The starting design was a 77-residue minibinder that lay against a bacterial glycerol-3-phosphate acyltransferase mainly by way of its first helix.

Target sequence: MRETLQRYAITFSILSAKPTINRGTLEKESRTLAQRLSVLHGINAPEFFDKAVFTSLVLTLRDEGYISDSGDADVAQTLATWHMLADLVTSDVRMTIETAVAHD

Starting binder: MSEKFKGMSKKELKAEVDALKMVAKIYIEIVEDMPDYAKALKKFVKRLGKIDLDKYTLDEHEKNAKRLTKILREAEA

Along that helix, binder Ala19, Leu20 and Val23 gathered around target Met84, while Ile26, Tyr27 and Ile30 reached the target's N-terminal end. Binder Leu72, on the third helix, rested against target Leu88. All structures and binding outcomes here were computed, and none was measured.

Round 1 tried D18N/I26F/Y27R. Binder Asp18 had lain against target Gln77, Ile26 against target Tyr8 and Leu85, and Tyr27 against target Leu5. In predicted binding against the incumbent, the advantage went heavily to the incumbent. The variant had no reliable placement. A bulky ring and a positive charge may both have been awkward beside the target's leucines.

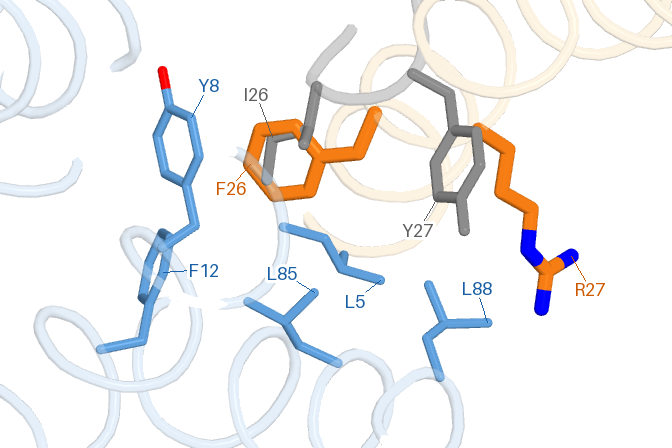
I26F and Y27R near target Leu5, Tyr8 and Leu85, with old side chains gray, new ones orange and target residues blue. Only one of the repeated predictions is pictured each time, with dashes for its possible hydrogen bonds; some don't hold up in repeat predictions, and the text doesn't count them.

Round 2 was A19D/K25Q/E76F. Binder Ala19 had nestled among target Ala80, Thr81 and Met84, Lys25 had formed a salt bridge with target Glu64, and Glu76 had grazed target Met1. The swaps probably left the binder holding the target far less tightly, as modelled. No trustworthy complex emerged. Burying a carboxylate in a largely nonpolar spot while giving up an ion pair was a plausible cause.

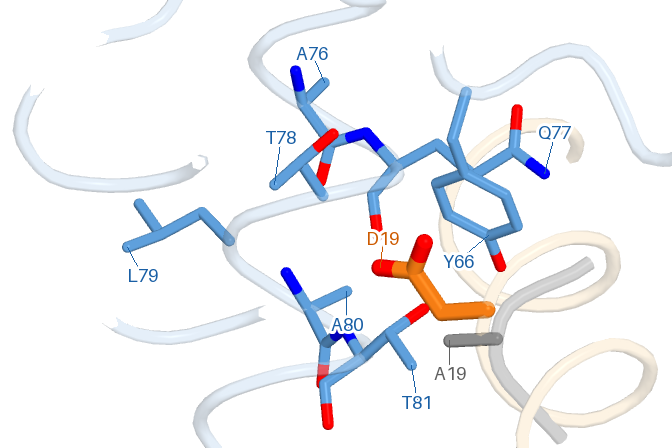
A19D, laid onto the earlier design's pose, near target Ala80 and Thr81.

Round 3 brought A15F/A19L/M22I. Binder Ala15 had touched target Ala76, Ala19 the patch at target Ala80, and Met22 target Phe12, Glu64, Tyr66 and Thr81. Per the model, the set probably lowered affinity sharply. The binding pose became uncertain. Enlarging both alanines may have held the helices apart.

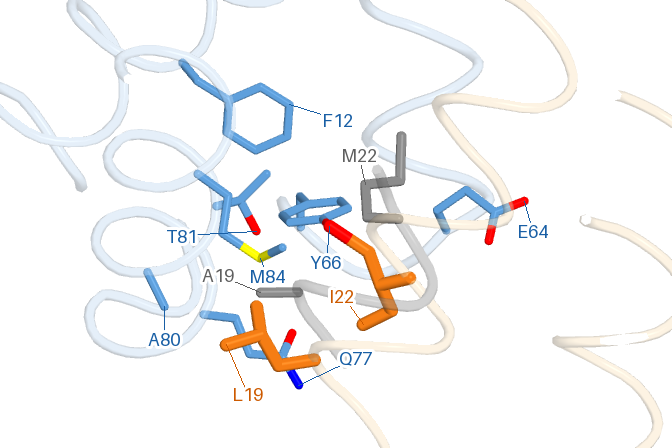
M22I and A19L near target Phe12, Tyr66, Thr81 and Met84.

Round 4 combined A19L/K25H/E29M, replacing the alanine beside target Thr81, the lysine paired with target Glu64 and a glutamate hydrogen-bonded to target Tyr8. The computed comparison strongly favored the incumbent. Again the binder could not be placed with confidence. Leucine might have crowded position 19, though the removal of the polar pairings could also have mattered.

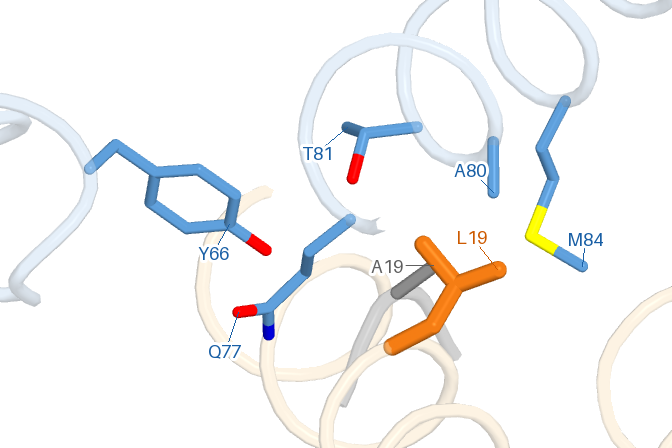
A19L near target Ala80, Thr81 and Met84.

Round 5 tested A19V/M22P/A75G. Binder Ala19 and Met22 had shared target Thr81, while Ala75 had only brushed target Met1. The variant was expected to bind much less tightly, and it lacked a dependable pose. Proline lacks the backbone NH that a helix needs, and glycine favors flexibility, so both contact helices may have been destabilized.

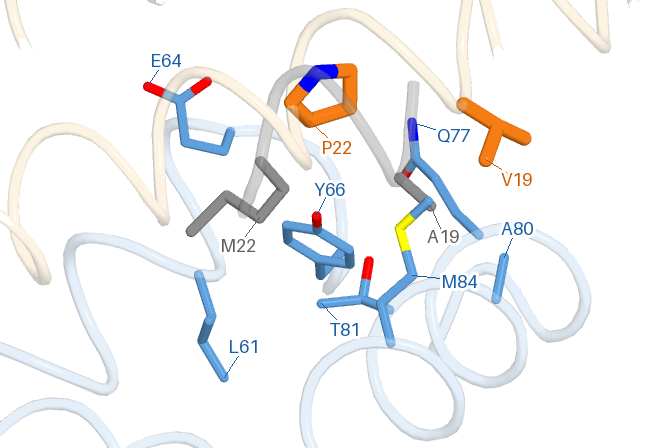
M22P and A19V near target Glu64, Tyr66, Thr81 and Met84.

Round 6 made A15D/E16F/A19M. Binder Ala15 had met target Ala76, Glu16 had skimmed target Ala80 and Met84, and Ala19 had sat against both. Per the model, affinity probably fell steeply. Met19 kept the alanine's partners and Phe16 leaned on target Ala80, but Asp15, now against target Gln77, came close to target Asp74. That repulsion, or the added bulk, may have outweighed a new salt bridge from binder Lys11 to the same aspartate.

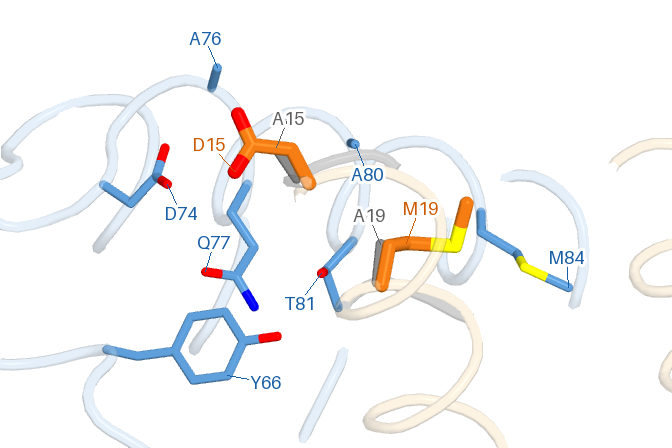
A19M and A15D near target Asp74, Gln77, Ala80 and Met84.

Round 7 was M22I/K25F/V31P. Binder Met22 and Lys25 had both contacted target Glu64, and Val31 had hardly reached target Met1. Predicted binding gave the incumbent a wide advantage. Ile22 traded target Glu64 for Gln77, and Phe25 lay on target Thr60 and Glu64 with no charge to offer. Pro31 had no lasting contact and may have distorted the helix, since neighboring Ile30 let go of target Leu5.

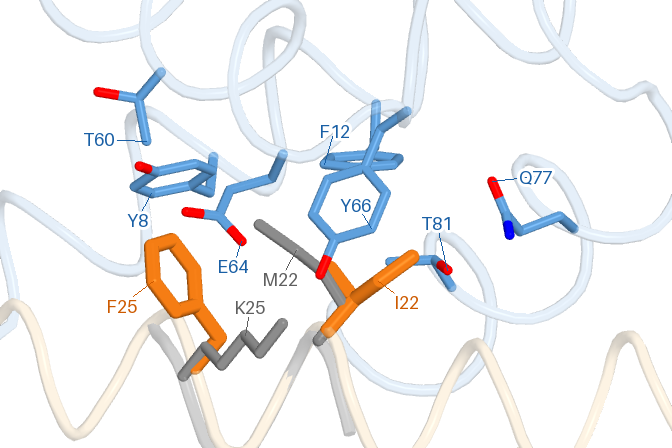
M22I and K25F near target Phe12, Thr60, Glu64 and Tyr66.

Round 8 introduced A19L/Y27L/V31Q, at binder residues that had touched target Met84 and its neighbors, target Leu5 and, faintly, target Met1, respectively. The prediction was that these swaps probably left binding far weaker. No credible pose was found. Every variant with Leu19 had now ended this way, which suggested crowding, although that swap was never tested alone.

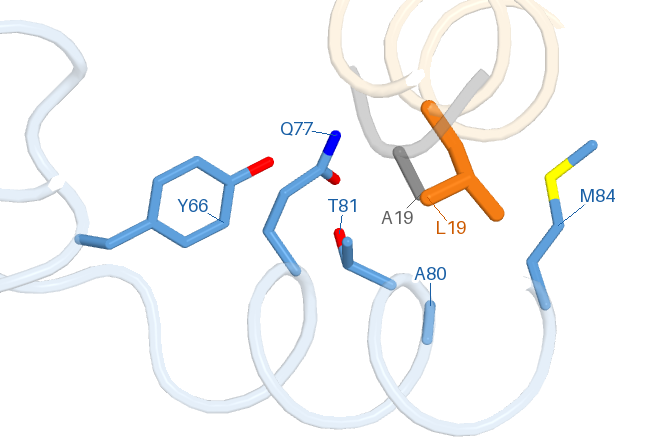
A19L among target Gln77, Ala80, Thr81 and Met84.

Round 9 tried D18Q/A19V/E29L. Binder Asp18 had rested on target Gln77, Ala19 on the patch around target Thr81, and Glu29 had hydrogen-bonded to target Tyr8. Per the model, the combination probably lowered affinity. Gln18 added a hydrogen bond to target Glu64 and Val19 kept the alanine's partners, but Leu29 merely grazed target Thr4 and Tyr8. Binder Ala15 lost target Ala76 and Met22 lost target Thr81, as though valine had nudged the helix outward.

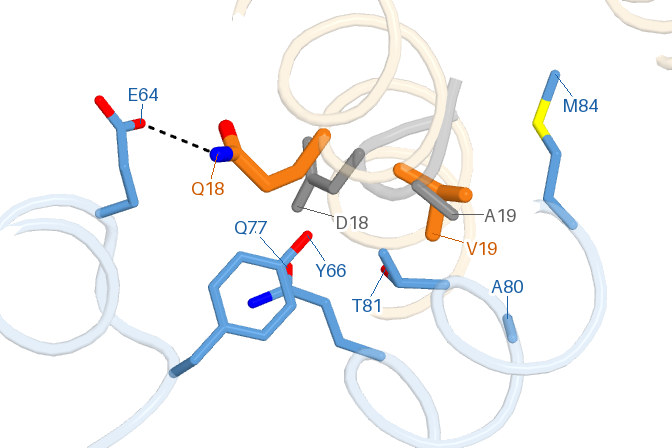
A19V and D18Q near target Glu64, Gln77, Thr81 and Met84.

Round 10 tested Y27L/E29Q/I30T. Binder Tyr27 had touched target Leu5, Glu29 had bonded to target Tyr8, and Ile30 had covered target Met1, Thr4 and Leu5. In predicted binding, the advantage went to the variant, which became the incumbent with all three swaps. Leu27 settled against target Leu88, Gln29 both bonded to and lay against target Tyr8, and Thr30 kept only target Met1. Binder Ile26 gained target Leu5, while Thr69 reached target Leu88 and Arg73 hydrogen-bonded to its backbone. Smaller side chains at 27 and 30 may have let both helices seat closer, though no single swap could be credited.

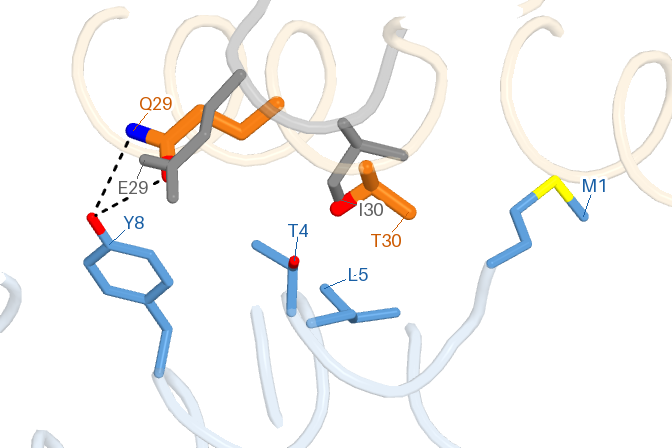
I30T and E29Q near target Met1, Thr4, Leu5 and Tyr8.

Round 11 applied K25E/V31P/L72M to the new incumbent. Binder Lys25 had paired with target Glu64, Val31 had brushed target Met1, and Leu72 had pressed on target Leu88. The variant probably bound much less tightly, by the computed estimate. Glu25 put a negative charge beside target Glu64, likely turning attraction into repulsion. Pro31 still grazed target Met1 and Met72 held target Leu88, but binder Leu27 and Thr69 slipped off that leucine.

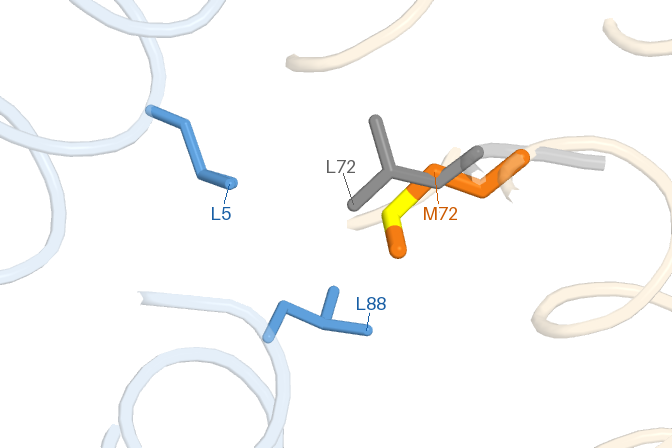
L72M near target Leu5 and Leu88.

Round 12 was K25A/I26L/Q29A. Besides the lysine's bridge to target Glu64, binder Ile26 had spanned target Leu5, Tyr8 and Leu85, and Gln29 had bonded to that tyrosine. Per the model, affinity probably dropped a long way. Neither alanine kept a stable contact, and Leu26 retained only target Tyr8. Binder Leu27 and Leu72 picked up target Leu5, apparently too little to repay the lost polar pairs and isoleucine's fit.

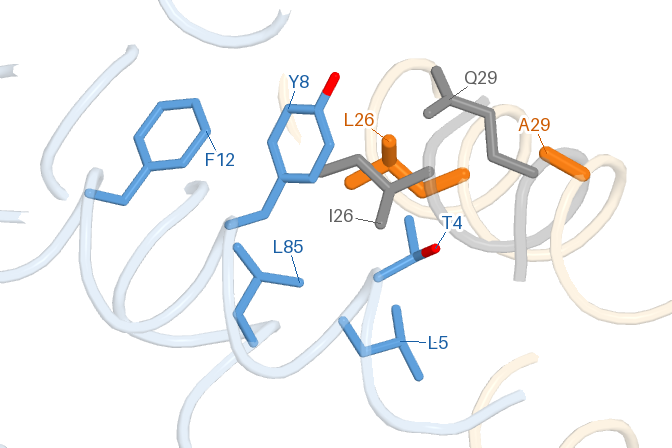
I26L and Q29A near target Leu5, Tyr8 and Leu85.

Round 13 brought E16H/L20A/M22R. Binder Glu16 had skimmed target Ala80 and Met84, Leu20 had lain on that methionine, and Met22 had reached target Tyr8, Phe12, Glu64, Tyr66 and Thr81. The modelled contest went to the incumbent by a large margin. His16 met target Ala80, and Ala20 still touched target Met84. Arg22 kept target Tyr66 and bridged to Glu64, but binder Lys25 lost its own bridge. The arginine seemed to have taken over an existing ion pair while sacrificing methionine's nonpolar coverage.

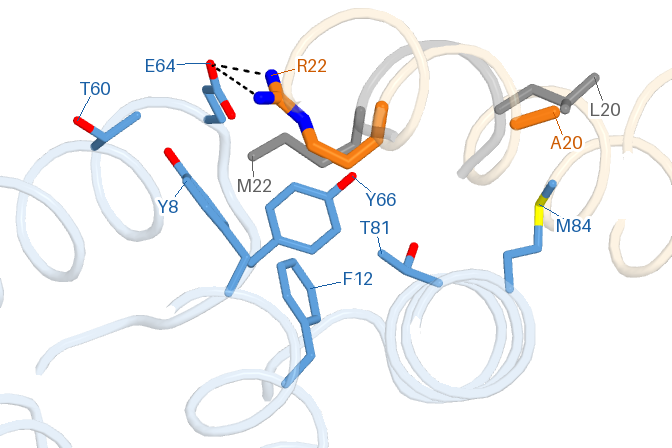
M22R and L20A near target Phe12, Glu64, Tyr66 and Met84.

Round 14 made I26L/L27Q/T30N. Binder Ile26 had contacted target Leu5, Tyr8 and Leu85, Leu27 target Leu88, and Thr30 target Met1. These swaps were predicted to leave the binder far more loosely attached. Leu26 again held only target Tyr8, Gln27 turned to target Leu5, and Asn30 hydrogen-bonded to target Thr4. Losing contact with target Leu85 and Leu88 probably cost more than that bond returned.

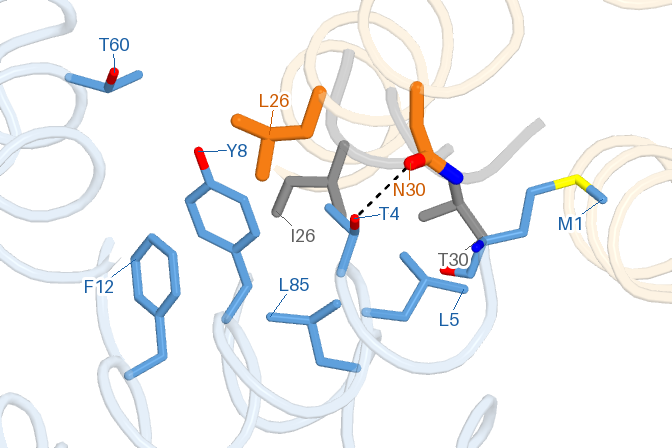
I26L and T30N near target Thr4, Leu5, Tyr8 and Leu85.

Round 15 tried A15L/T69E/E76N. Binder Ala15 had touched target Ala76 and Gln77, Thr69 had touched target Leu88, and Glu76 had lain on target Met1 while forming a salt bridge with target Arg2. Per the model, the set probably cut affinity severely. Leu15 kept its partners and added a backbone hydrogen bond with target Gln77, but Glu69 and Asn76 scarcely reached theirs. Binder Arg73 also lost its bond to target Leu88, so the third helix appeared to have loosened.

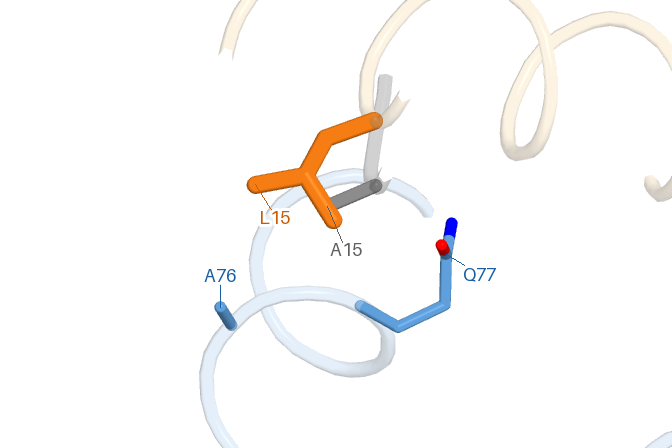
A15L near target Ala76 and Gln77.

Round 16 tested V23L/K25N/E76Q. Binder Val23 had sat against target Met84 and Leu85, while Lys25 and Glu76 had paired with target Glu64 and Arg2, respectively. For predicted binding, the incumbent came out far ahead. Leu23 kept the valine's partners, Asn25 hardly met target Glu64, and Gln76 lay on target Met1 and Leu5. Neutral amides could not replace the salt bridges, and the longer Leu23 may have pushed binder Ile26 off target Leu5 and Leu85.

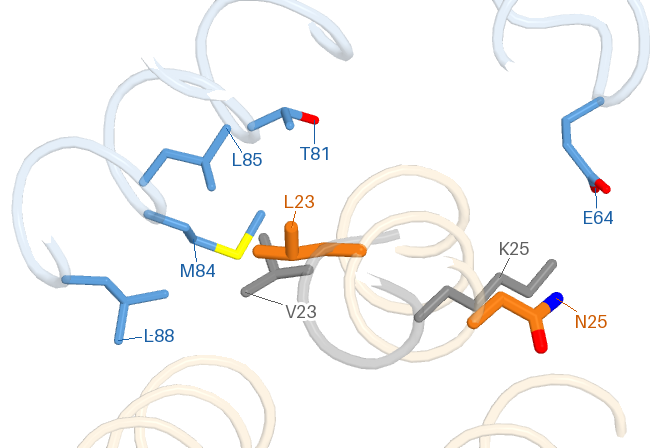
V23L and K25N near target Glu64, Met84 and Leu85.

Round 17 was D18V/K63I/L72F. Binder Asp18 had rested on target Gln77, Lys63 had made no lasting contact, and Leu72 had touched target Leu88. The variant probably bound more tightly, as modelled, and became the incumbent with all three swaps. Val18 stayed on target Gln77, Ile63 remained clear of the target, and Phe72 reached both target Leu5 and Leu88. Binder Gln29 moved from target Tyr8 to Thr4, giving up its hydrogen bond. A ring broad enough to span the leucines was a plausible source of the gain, as was shedding the charge at 18, but neither was isolated.

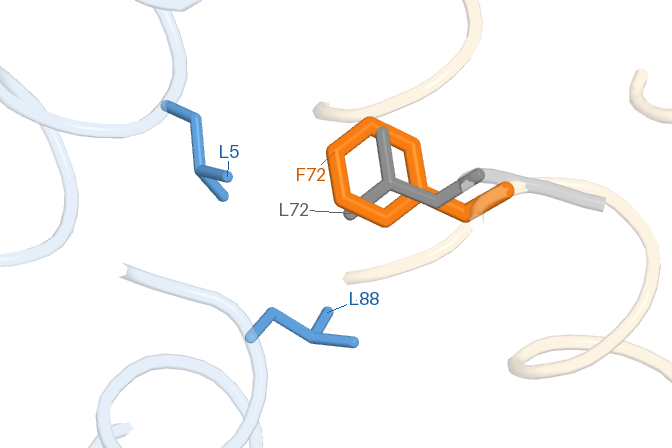
L72F near target Leu5 and Leu88.

Round 18 combined L20Y/L27I/A75S. Binder Leu20 had lain on target Met84 and Leu27 on target Leu88, while Ala75 had no stable partner. Per the model, affinity probably fell a great deal. Tyr20 and Ile27 kept the same partners and Ser75 gained none, so the contacts did not explain the loss.

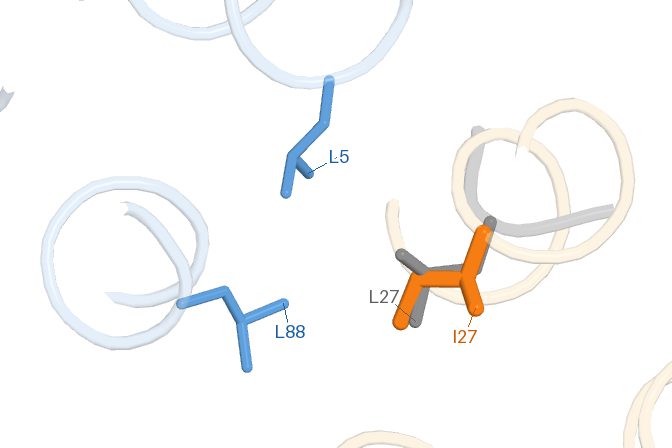
L27I near target Leu5 and Leu88.

The best design overall was the round 17 variant, carrying D18V/Y27L/E29Q/I30T/K63I/L72F. Its interface was modelled with confidence, and it was predicted to bind far better than the starting design.

Final binder: MSEKFKGMSKKELKAEVVALKMVAKILIQTVEDMPDYAKALKKFVKRLGKIDLDKYTLDEHEINAKRLTKIFREAEA

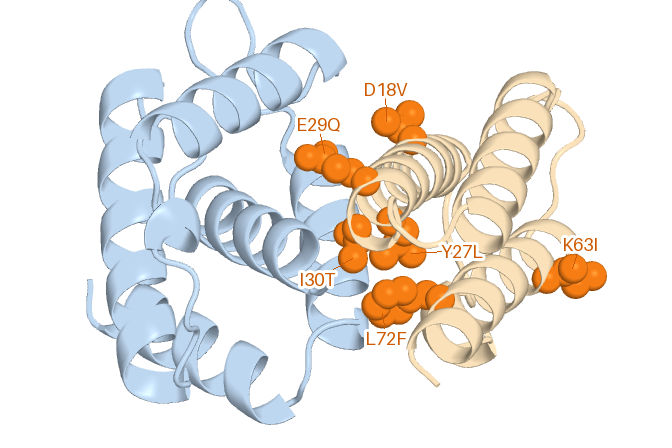
The whole final complex, with the target pale blue, the binder pale orange and side chains that differ from the start as orange spheres.

The predictions favored a binder with a closely seated first helix, though swaps always came in groups and each preference remained an inference. That meant small side chains at 15 and especially 19, where alanine fitted among target Ala80, Thr81 and Met84, with Val18 on target Gln77 and Leu20 and Val23 around target Met84. Flexible Met22 suited target Tyr8 and Tyr66. The target's leucines called for nonpolar partners of particular shape: Ile26 against Leu5 and Leu85, Leu27 against Leu88, and Phe72 across Leu5 and Leu88.

Around that core, the predictions favored positive Lys25 opposite target Glu64, negative Glu76 opposite target Arg2, and Arg73 bonding to the backbone of target Asp87 and Leu88. Neutral, polar Gln29 and Thr30 suited the target's N-terminal end, while the hydrogen bond to target Tyr8 appeared dispensable. The things to avoid were bulk or charge at 19, acids facing target Glu64 or Asp74, removal of the salt bridges, and proline in the first helix. Even exchanging leucine and isoleucine at 26 or 27 appeared only in designs predicted to bind far less well.